Changing an antibody Fv against a bacterial DUF503 domain-containing protein

The target was a DUF503 domain-containing protein from bacteria: MDDMYVGAMKVRMIVRESHSLKDKRQVLSSIKDKLKNGFNVSVAEIDEQENRQMIVLGIGMVGNESQHVRHELEKIAQALRMHPIAEFVDQTTEVY

The starting Fv, numbered sequentially along each chain: VH: DVQLKQSGPGLVQPSQSLSITCTVSGFSLTRNQVHWVRQSPGKGLEWLGVINPKGDKLYNAAFISRLTISKDNSKSQVFFKMNSLQANDTGIYYCGRLRLFGALDYWGQGTSVTVSS VL: DIQMTQTTSSLSASLGDRVTISCRASQDISKNLNWYQQKPDGTVKLLIYYTSRLYSGVPSRFSGSGSGTDYSLTISNLEQEDIATYFCQQAYSNSLTFGGGTKLEIK

The predicted pose of the binder on its target:
Amino acid sequence: MDDMYVGAMKVRMIVRESHSLKDKRQVLSSIKDKLKNGFNVSVAEIDEQENRQMIVLGIGMVGNESQHVRHELEKIAQALRMHPIAEFVDQTTEVY
Amino acid sequence: DVQLKQSGPGLVQPSQSLSITCTVSGFSLTRNQVHWVRQSPGKGLEWLGVINPKGDKLYNAAFISRLTISKDNSKSQVFFKMNSLQANDTGIYYCGRLRLFGALDYWGQGTSVTVSS
Amino acid sequence: DIQMTQTTSSLSASLGDRVTISCRASQDISKNLNWYQQKPDGTVKLLIYYTSRLYSGVPSRFSGSGSGTDYSLTISNLEQEDIATYFCQQAYSNSLTFGGGTKLEIK
Repeated sequence: MDDMYVGAMKVRMIVRESHSLKDKRQVLSSIKDKLKNGFNVSVAEIDEQENRQMIVLGIGMVGNESQHVRHELEKIAQALRMHPIAEFVDQTTEVY
Repeated sequence: DVQLKQSGPGLVQPSQSLSITCTVSGFSLTRNQVHWVRQSPGKGLEWLGVINPKGDKLYNAAFISRLTISKDNSKSQVFFKMNSLQANDTGIYYCGRLRLFGALDYWGQGTSVTVSS
Repeated sequence: DIQMTQTTSSLSASLGDRVTISCRASQDISKNLNWYQQKPDGTVKLLIYYTSRLYSGVPSRFSGSGSGTDYSLTISNLEQEDIATYFCQQAYSNSLTFGGGTKLEIK
């Protein structure tokens, strides 16, 4: 019994140099596009939509092995920690 | 008042190691990524790697086996070490601060490195 | 992984001219494109970030444009101090990459 696992990850990031919601949303759109192109995930901004600097991402994926799902989410977290524009604040990761 | 100051020029024997210290002022290493870039004579700029605020590193795949980047936040210093240098590693090595949508807005003065036999 | 191509390696123009330097990415980089000036002494300075935003202290005769894979830097009213090599750089990837550079000479 182990034919489907669901991973969920919440990430907070801050764009310190953002001067407007337009600036933040351009960075957010780029992050979402990069994640969708590089990983088999669903990604959305799940909070702080009107904050000029804070981004809160929800990231979800499914897989057939728990360790694979966990490994892929950790790859995403590491990529976000190395993001050139947005500063990584924290994450919460669960695999069901 | 942002400044990145690099250790002086290097003359390195083949197979030896290169060490460069980038001392920063006017900003905190706990809030900023520092990147390393080099330029060989007559070539464009080549990205080497980065260290982020939390100390995580990412290296250009071509250099990962011989490159180490580290830092000391309290001394405001970033350390670059590359092993096993050969003649084609001759060039100018820069550290730079990442800001403004992924731009290196301040660069060190460069460290001229010559690998000679 | 993302290759940045500047097909013009050198360019010669007269004082007062308008020139455009092109940069192409191997994939869509969502306007995450920066421009640098490298003087003959090796000094590197940021000119334009995020495609079209002028860095502080950079003369307004510099401008940038583009989207997707195709980007350009325009220098109007060329001055003697503009003798330099110009590089584009993408920041879409966590691994930065640079174009090969375009050397600008003034007749």

Binding was never measured; every structure and outcome here is a computational prediction.

1. The first round combined heavy-chain Q33→R + D56→Y, and predicted binding was weaker. Heavy-chain Q33, in CDR-H1, had hydrogen-bonded to the backbone of target M82 and H83, while D56, in CDR-H2, only grazed target R81 and M82. The variant could not be placed reliably on the target. A long, charged arginine may have disrupted the backbone bonds, but this round could not separate the two changes.

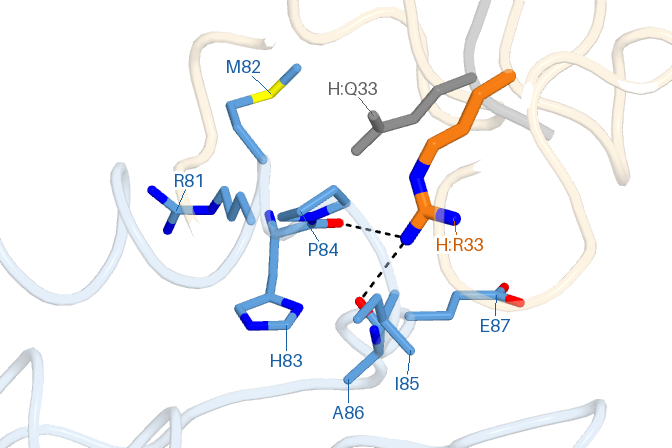
Heavy-chain Q33→R beside target R81 through E87, with the old side chain in gray, the new one in orange and the target's residues in blue. Each close-up shows one of several predicted models, with close polar atoms joined by dashes; the text counts only contacts that most of the models share.

2. Light-chain N32→L, in CDR-L1, was favored by the calculation. The asparagine had hydrogen-bonded to target S30, whereas the leucine rested against target I85, suggesting that a nonpolar contact was worth more here. Elsewhere, heavy-chain L58 gained contact with target M82, and light-chain Y50 formed a hydrogen bond to target Q26. The change was carried forward.

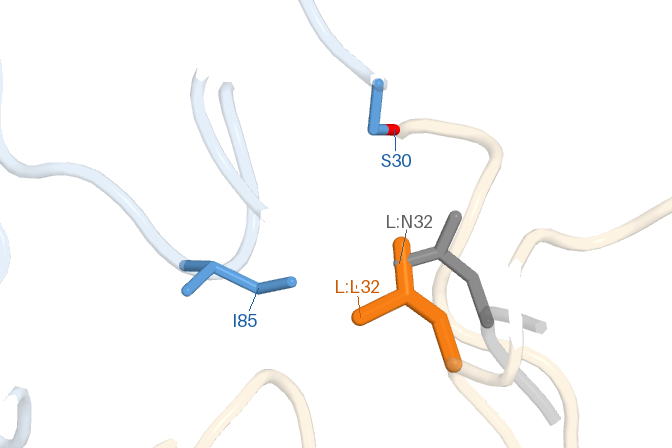
Light-chain N32→L with target S30 and I85.

3. With light-chain A91→G, in CDR-L3, predicted binding was much weaker than for the best design so far. The alanine had made only marginal contact with target P84 and I85, yet the glycine variant had no dependable binding mode. The contacts did not explain so large a loss, though glycine's flexibility may have unsettled the loop.

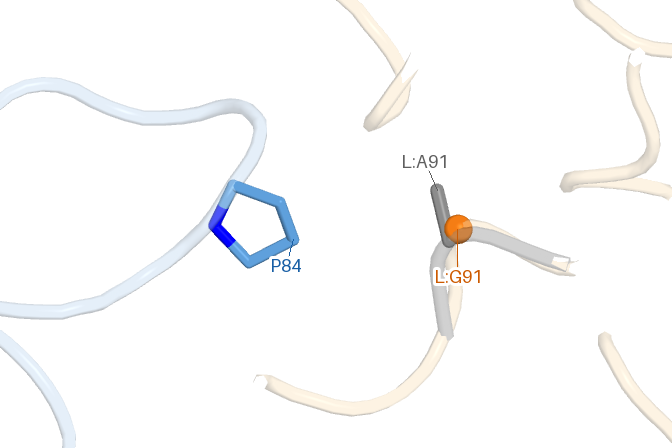
Light-chain A91→G near target P84, with the variant laid onto the earlier design's pose.

4. The calculation strongly disfavored heavy-chain G102→Y, in CDR-H3. The glycine had lain just within reach of target P84 and I85, and no trustworthy complex emerged with tyrosine. Glycine fits tight spaces and allows unusual backbone angles, so the ring may have crowded the interface or distorted the loop.

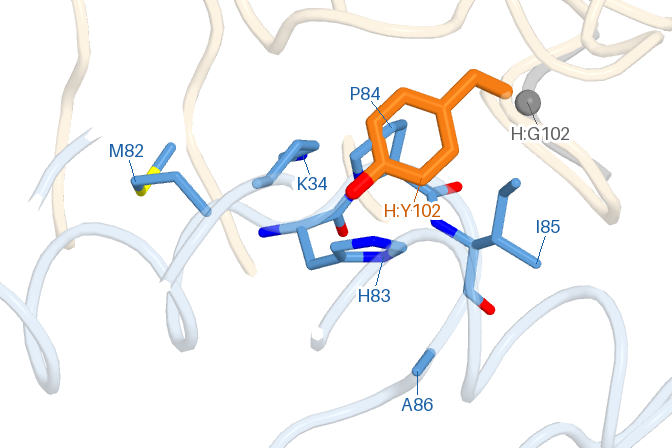
Heavy-chain G102→Y superimposed on the earlier design's pose, with target K34 and M82 through A86.

5. Heavy-chain F101→N, also in CDR-H3, was expected to reduce affinity sharply. The phenylalanine had lain against target E17, D23, V27 and I85, bridging helix and loop residues. With asparagine, the Fv's position became uncertain. A small polar amide probably could not replace a broad ring over the nonpolar valine and isoleucine.

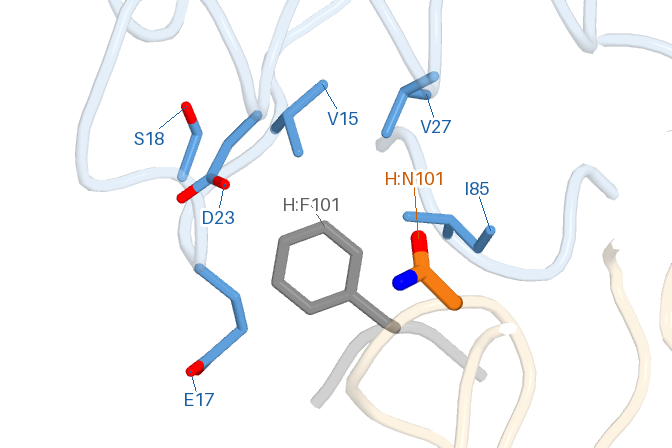
Heavy-chain F101→N among target V15, E17, S18, D23, V27 and I85.

6. Pairing heavy-chain G102→N + light-chain N94→L made predicted binding far weaker. Light-chain N94, in CDR-L3, had hydrogen-bonded to target K34 and the backbone of A79 while leaning on M82. The variant gave no reliable structure to inspect. Leucine's side chain cannot make those bonds, and the heavy-chain glycine had again been replaced, so either change or both could have been responsible.

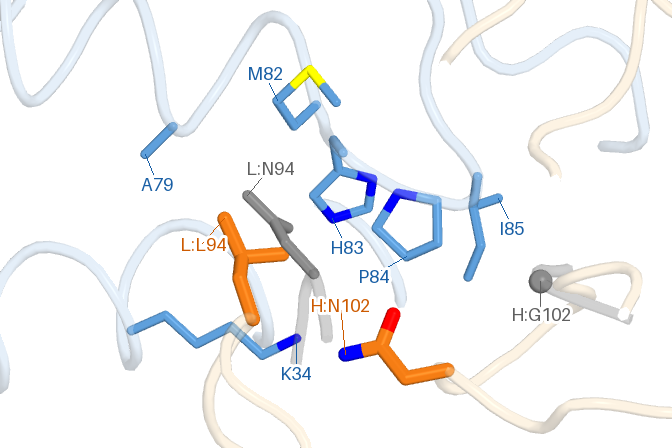
Light-chain N94→L + heavy-chain G102→N with target K34, A79 and M82 through I85.

7. Light-chain S30→Y, in CDR-L1, gave much stronger predicted binding. The serine had made no consistent contact, but the tyrosine lay along target helix residues S29, S30 and D33 and made a backbone hydrogen bond to Q26. Its ring apparently reached surface that serine could not. Light-chain Y92 also gained hydrogen bonds to target D33 and the K34 backbone, although heavy-chain F101 lost contact with target I85 and light-chain Y50 lost its bond to target Q26. This became the best design so far.

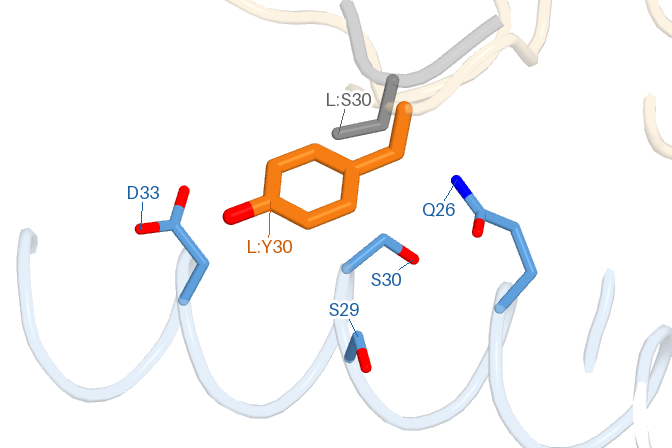
Light-chain S30→Y with target Q26, S29, S30 and D33.

8. Light-chain S93→D, in CDR-L3, was expected to enhance affinity. Where serine had merely brushed target K34 and P84, aspartate formed a salt bridge with K34. The pairing of opposite charges seemed to outweigh the loss of a backbone hydrogen bond from light-chain Y92 to the same lysine. The aspartate was kept.

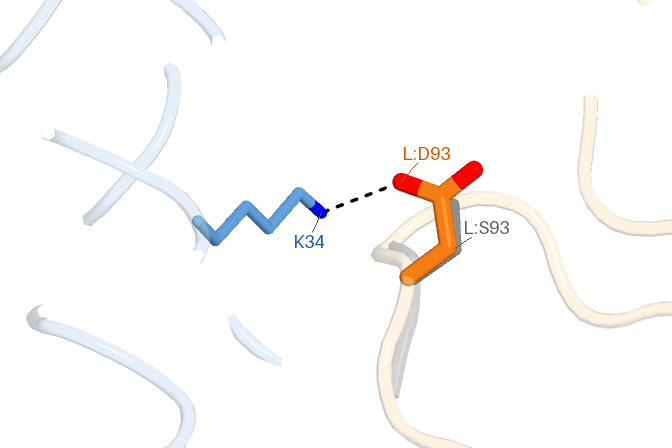
Light-chain S93→D beside target K34.

9. Heavy-chain D56→Y, now tried alone, was disfavored by the calculation. The tyrosine settled against target R81, which the aspartate had scarcely reached. Removing a negative charge near that arginine may have cost more than the ring supplied, but the contacts themselves did not account for the result. Aspartate stayed.

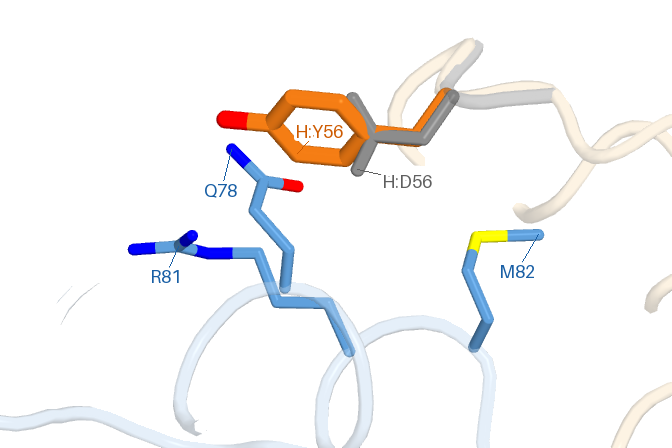
Heavy-chain D56→Y with target Q78, R81 and M82.

10. Heavy-chain K57→T, in CDR-H2, left predicted binding essentially unchanged. Both side chains made only glancing contact with target M82, so length and charge appeared to matter little at this position. The change was not adopted.

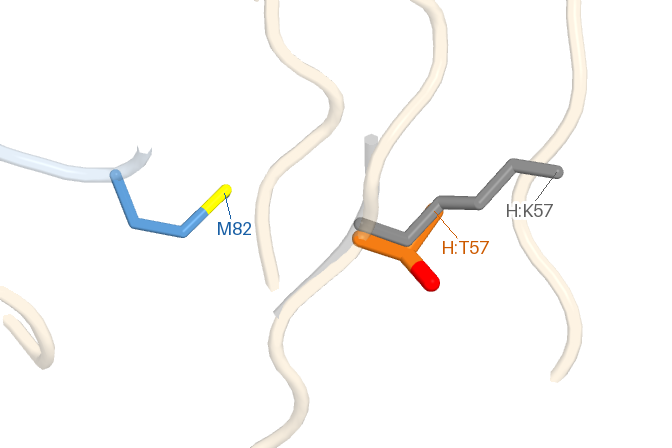
Heavy-chain K57→T near target M82.

11. After light-chain Y30→L, predicted binding was far weaker. Leucine preserved the backbone hydrogen bond to target Q26 and the contact with S30, but gave up the tyrosine's packing against target S29 and D33 and its hydrogen bond to D33. Light-chain Y92 also lost its bond to the target K34 backbone. Nonpolar bulk alone seemed insufficient on this polar stretch of helix, where tyrosine offered both a broad ring and a hydroxyl.

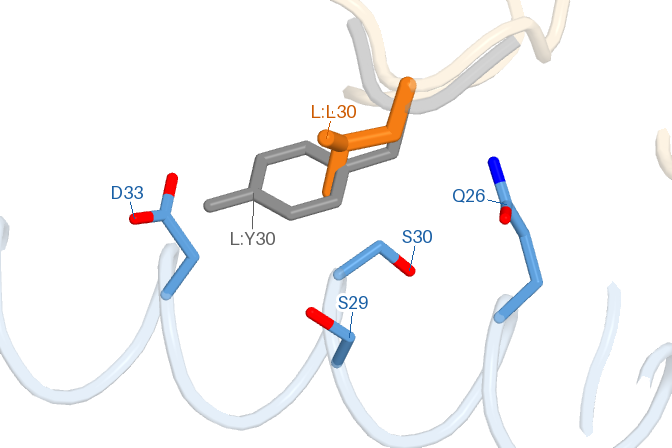
Light-chain Y30→L alongside target Q26, S29, S30 and D33.

12. The combination of light-chain K31→Q + N94→Y was expected to reduce affinity. At position 31, in CDR-L1, either residue only skimmed target Q26. At position 94, tyrosine pressed against target K34, A79 and P84, but lacked the asparagine's hydrogen bonds to K34 and the A79 backbone and its contact with M82. That exchange was the likelier cause, although neither change was tested alone.

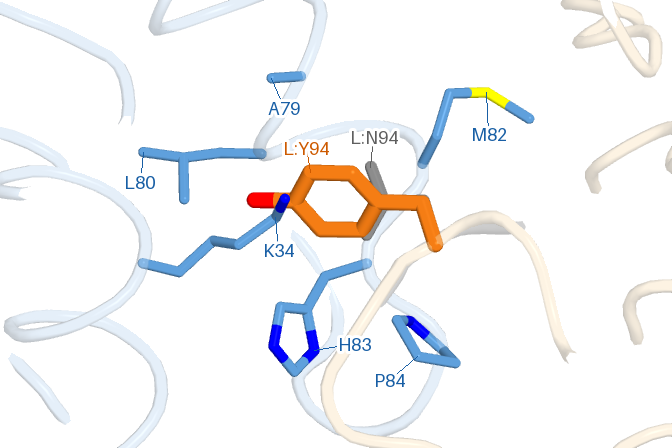
Light-chain N94→Y with target K34, A79, M82 and P84.

13. Heavy-chain Q33→L was heavily disfavored by the calculation. Glutamine had hydrogen-bonded to the backbone of target H83, while leucine hardly engaged M82 or H83. Light-chain N94 also lost its bond to target K34, and a new contact between heavy-chain L100 and target E17 did not compensate. Since leucine is close to glutamine in size, the missing amide was probably what mattered.

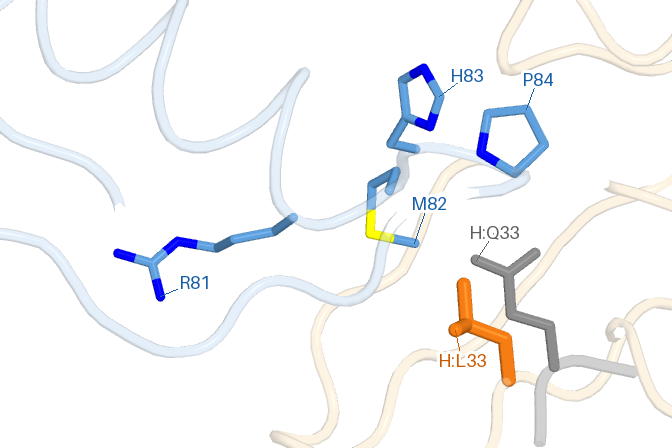
Heavy-chain Q33→L beside target R81 through P84.

14. With heavy-chain D56→Y + light-chain L32→F, predicted binding was stronger. The tyrosine lay against target Q78 and R81. The phenylalanine retained the leucine's contact with target I85 and extended to Q26, V27 and S30. Light-chain Y92 regained its backbone hydrogen bond to target K34, while light-chain D93 lost its salt bridge and N94 its hydrogen bond to that lysine. The tyrosine alone had been disfavored on the same background in round 9, which pointed to the phenylalanine as the source of the gain, probably through better filling of the space between helix and loop. Both changes were carried forward.

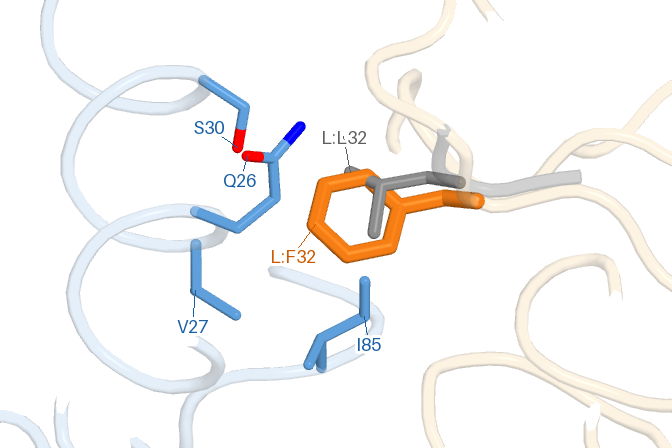
Light-chain L32→F among target Q26, V27, S30 and I85.

15. Heavy-chain Q33→W + light-chain F32→N was expected to reduce affinity greatly. The pair removed both the amide bonded to the target H83 backbone and the ring spanning target Q26, V27, S30 and I85, and the resulting complex was too uncertain to interpret. Earlier rounds suggested that both losses were costly, but their shares could not be assigned.

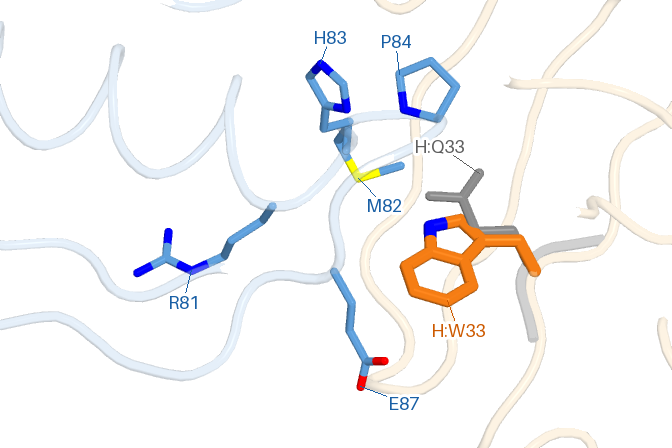
Heavy-chain Q33→W overlaid on the earlier design's pose, with target R81 through P84 and E87.

16. For heavy-chain P53→S + Y56→E, both in CDR-H2, the calculation showed no clear preference. Neither proline nor serine at position 53 held a lasting contact. Glutamate at 56 lost the tyrosine's contact with target Q78 but stayed against R81 and formed a salt bridge with it, plausibly an even trade. The pair was not adopted.

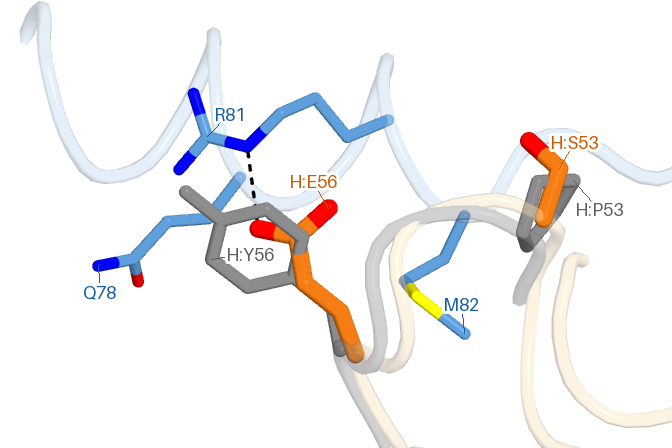
Heavy-chain P53→S + Y56→E with target Q78, R81 and M82.

The best design overall came from round 14 and carried heavy-chain D56→Y with light-chain S30→Y + N32→F + S93→D. Its predicted binding was far stronger than that of the starting Fv, and its interface was modelled with confidence.

Its sequence was: VH: DVQLKQSGPGLVQPSQSLSITCTVSGFSLTRNQVHWVRQSPGKGLEWLGVINPKGYKLYNAAFISRLTISKDNSKSQVFFKMNSLQANDTGIYYCGRLRLFGALDYWGQGTSVTVSS VL: DIQMTQTTSSLSASLGDRVTISCRASQDIYKFLNWYQQKPDGTVKLLIYYTSRLYSGVPSRFSGSGSGTDYSLTISNLEQEDIATYFCQQAYDNSLTFGGGTKLEIK

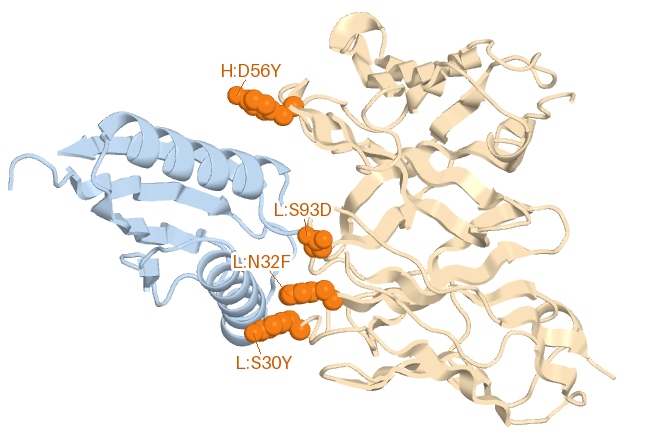
The whole final complex, with the target in pale blue, the binder in pale orange and the side chains that differ from the start as orange spheres.

Against this target, the predictions favored aromatic side chains over the helical stretch from D23 to K34 and the neighboring I85. Light-chain position 30 did best with tyrosine, which could both cover the helix and hydrogen-bond to target D33. Light-chain position 32 preferred a large nonpolar residue, especially phenylalanine, and heavy-chain F101 was worth preserving over target V27 and I85.

Along the target backbone from A79 to H83, the predictions favored keeping amides: clearly heavy-chain Q33, and more tentatively light-chain N94, which was only changed in pairs. Aspartate at light-chain 93 helped when introduced near target K34, although its salt bridge did not persist. Heavy-chain R99 and light-chain R53 paired with target E17 and D23 in both the starting and final models, but were never varied. Heavy-chain 53 and 57 appeared tolerant, and heavy-chain 56 showed no advantage for a ring over an acidic side chain.

The predictions argued against placing bulk at heavy-chain G102, trimming light-chain A91 to glycine, or putting leucine in place of the hydrogen-bonding heavy-chain Q33 or light-chain Y30. The first two positions scarcely touched the target, so sparse contact was no guarantee that a residue could be changed freely.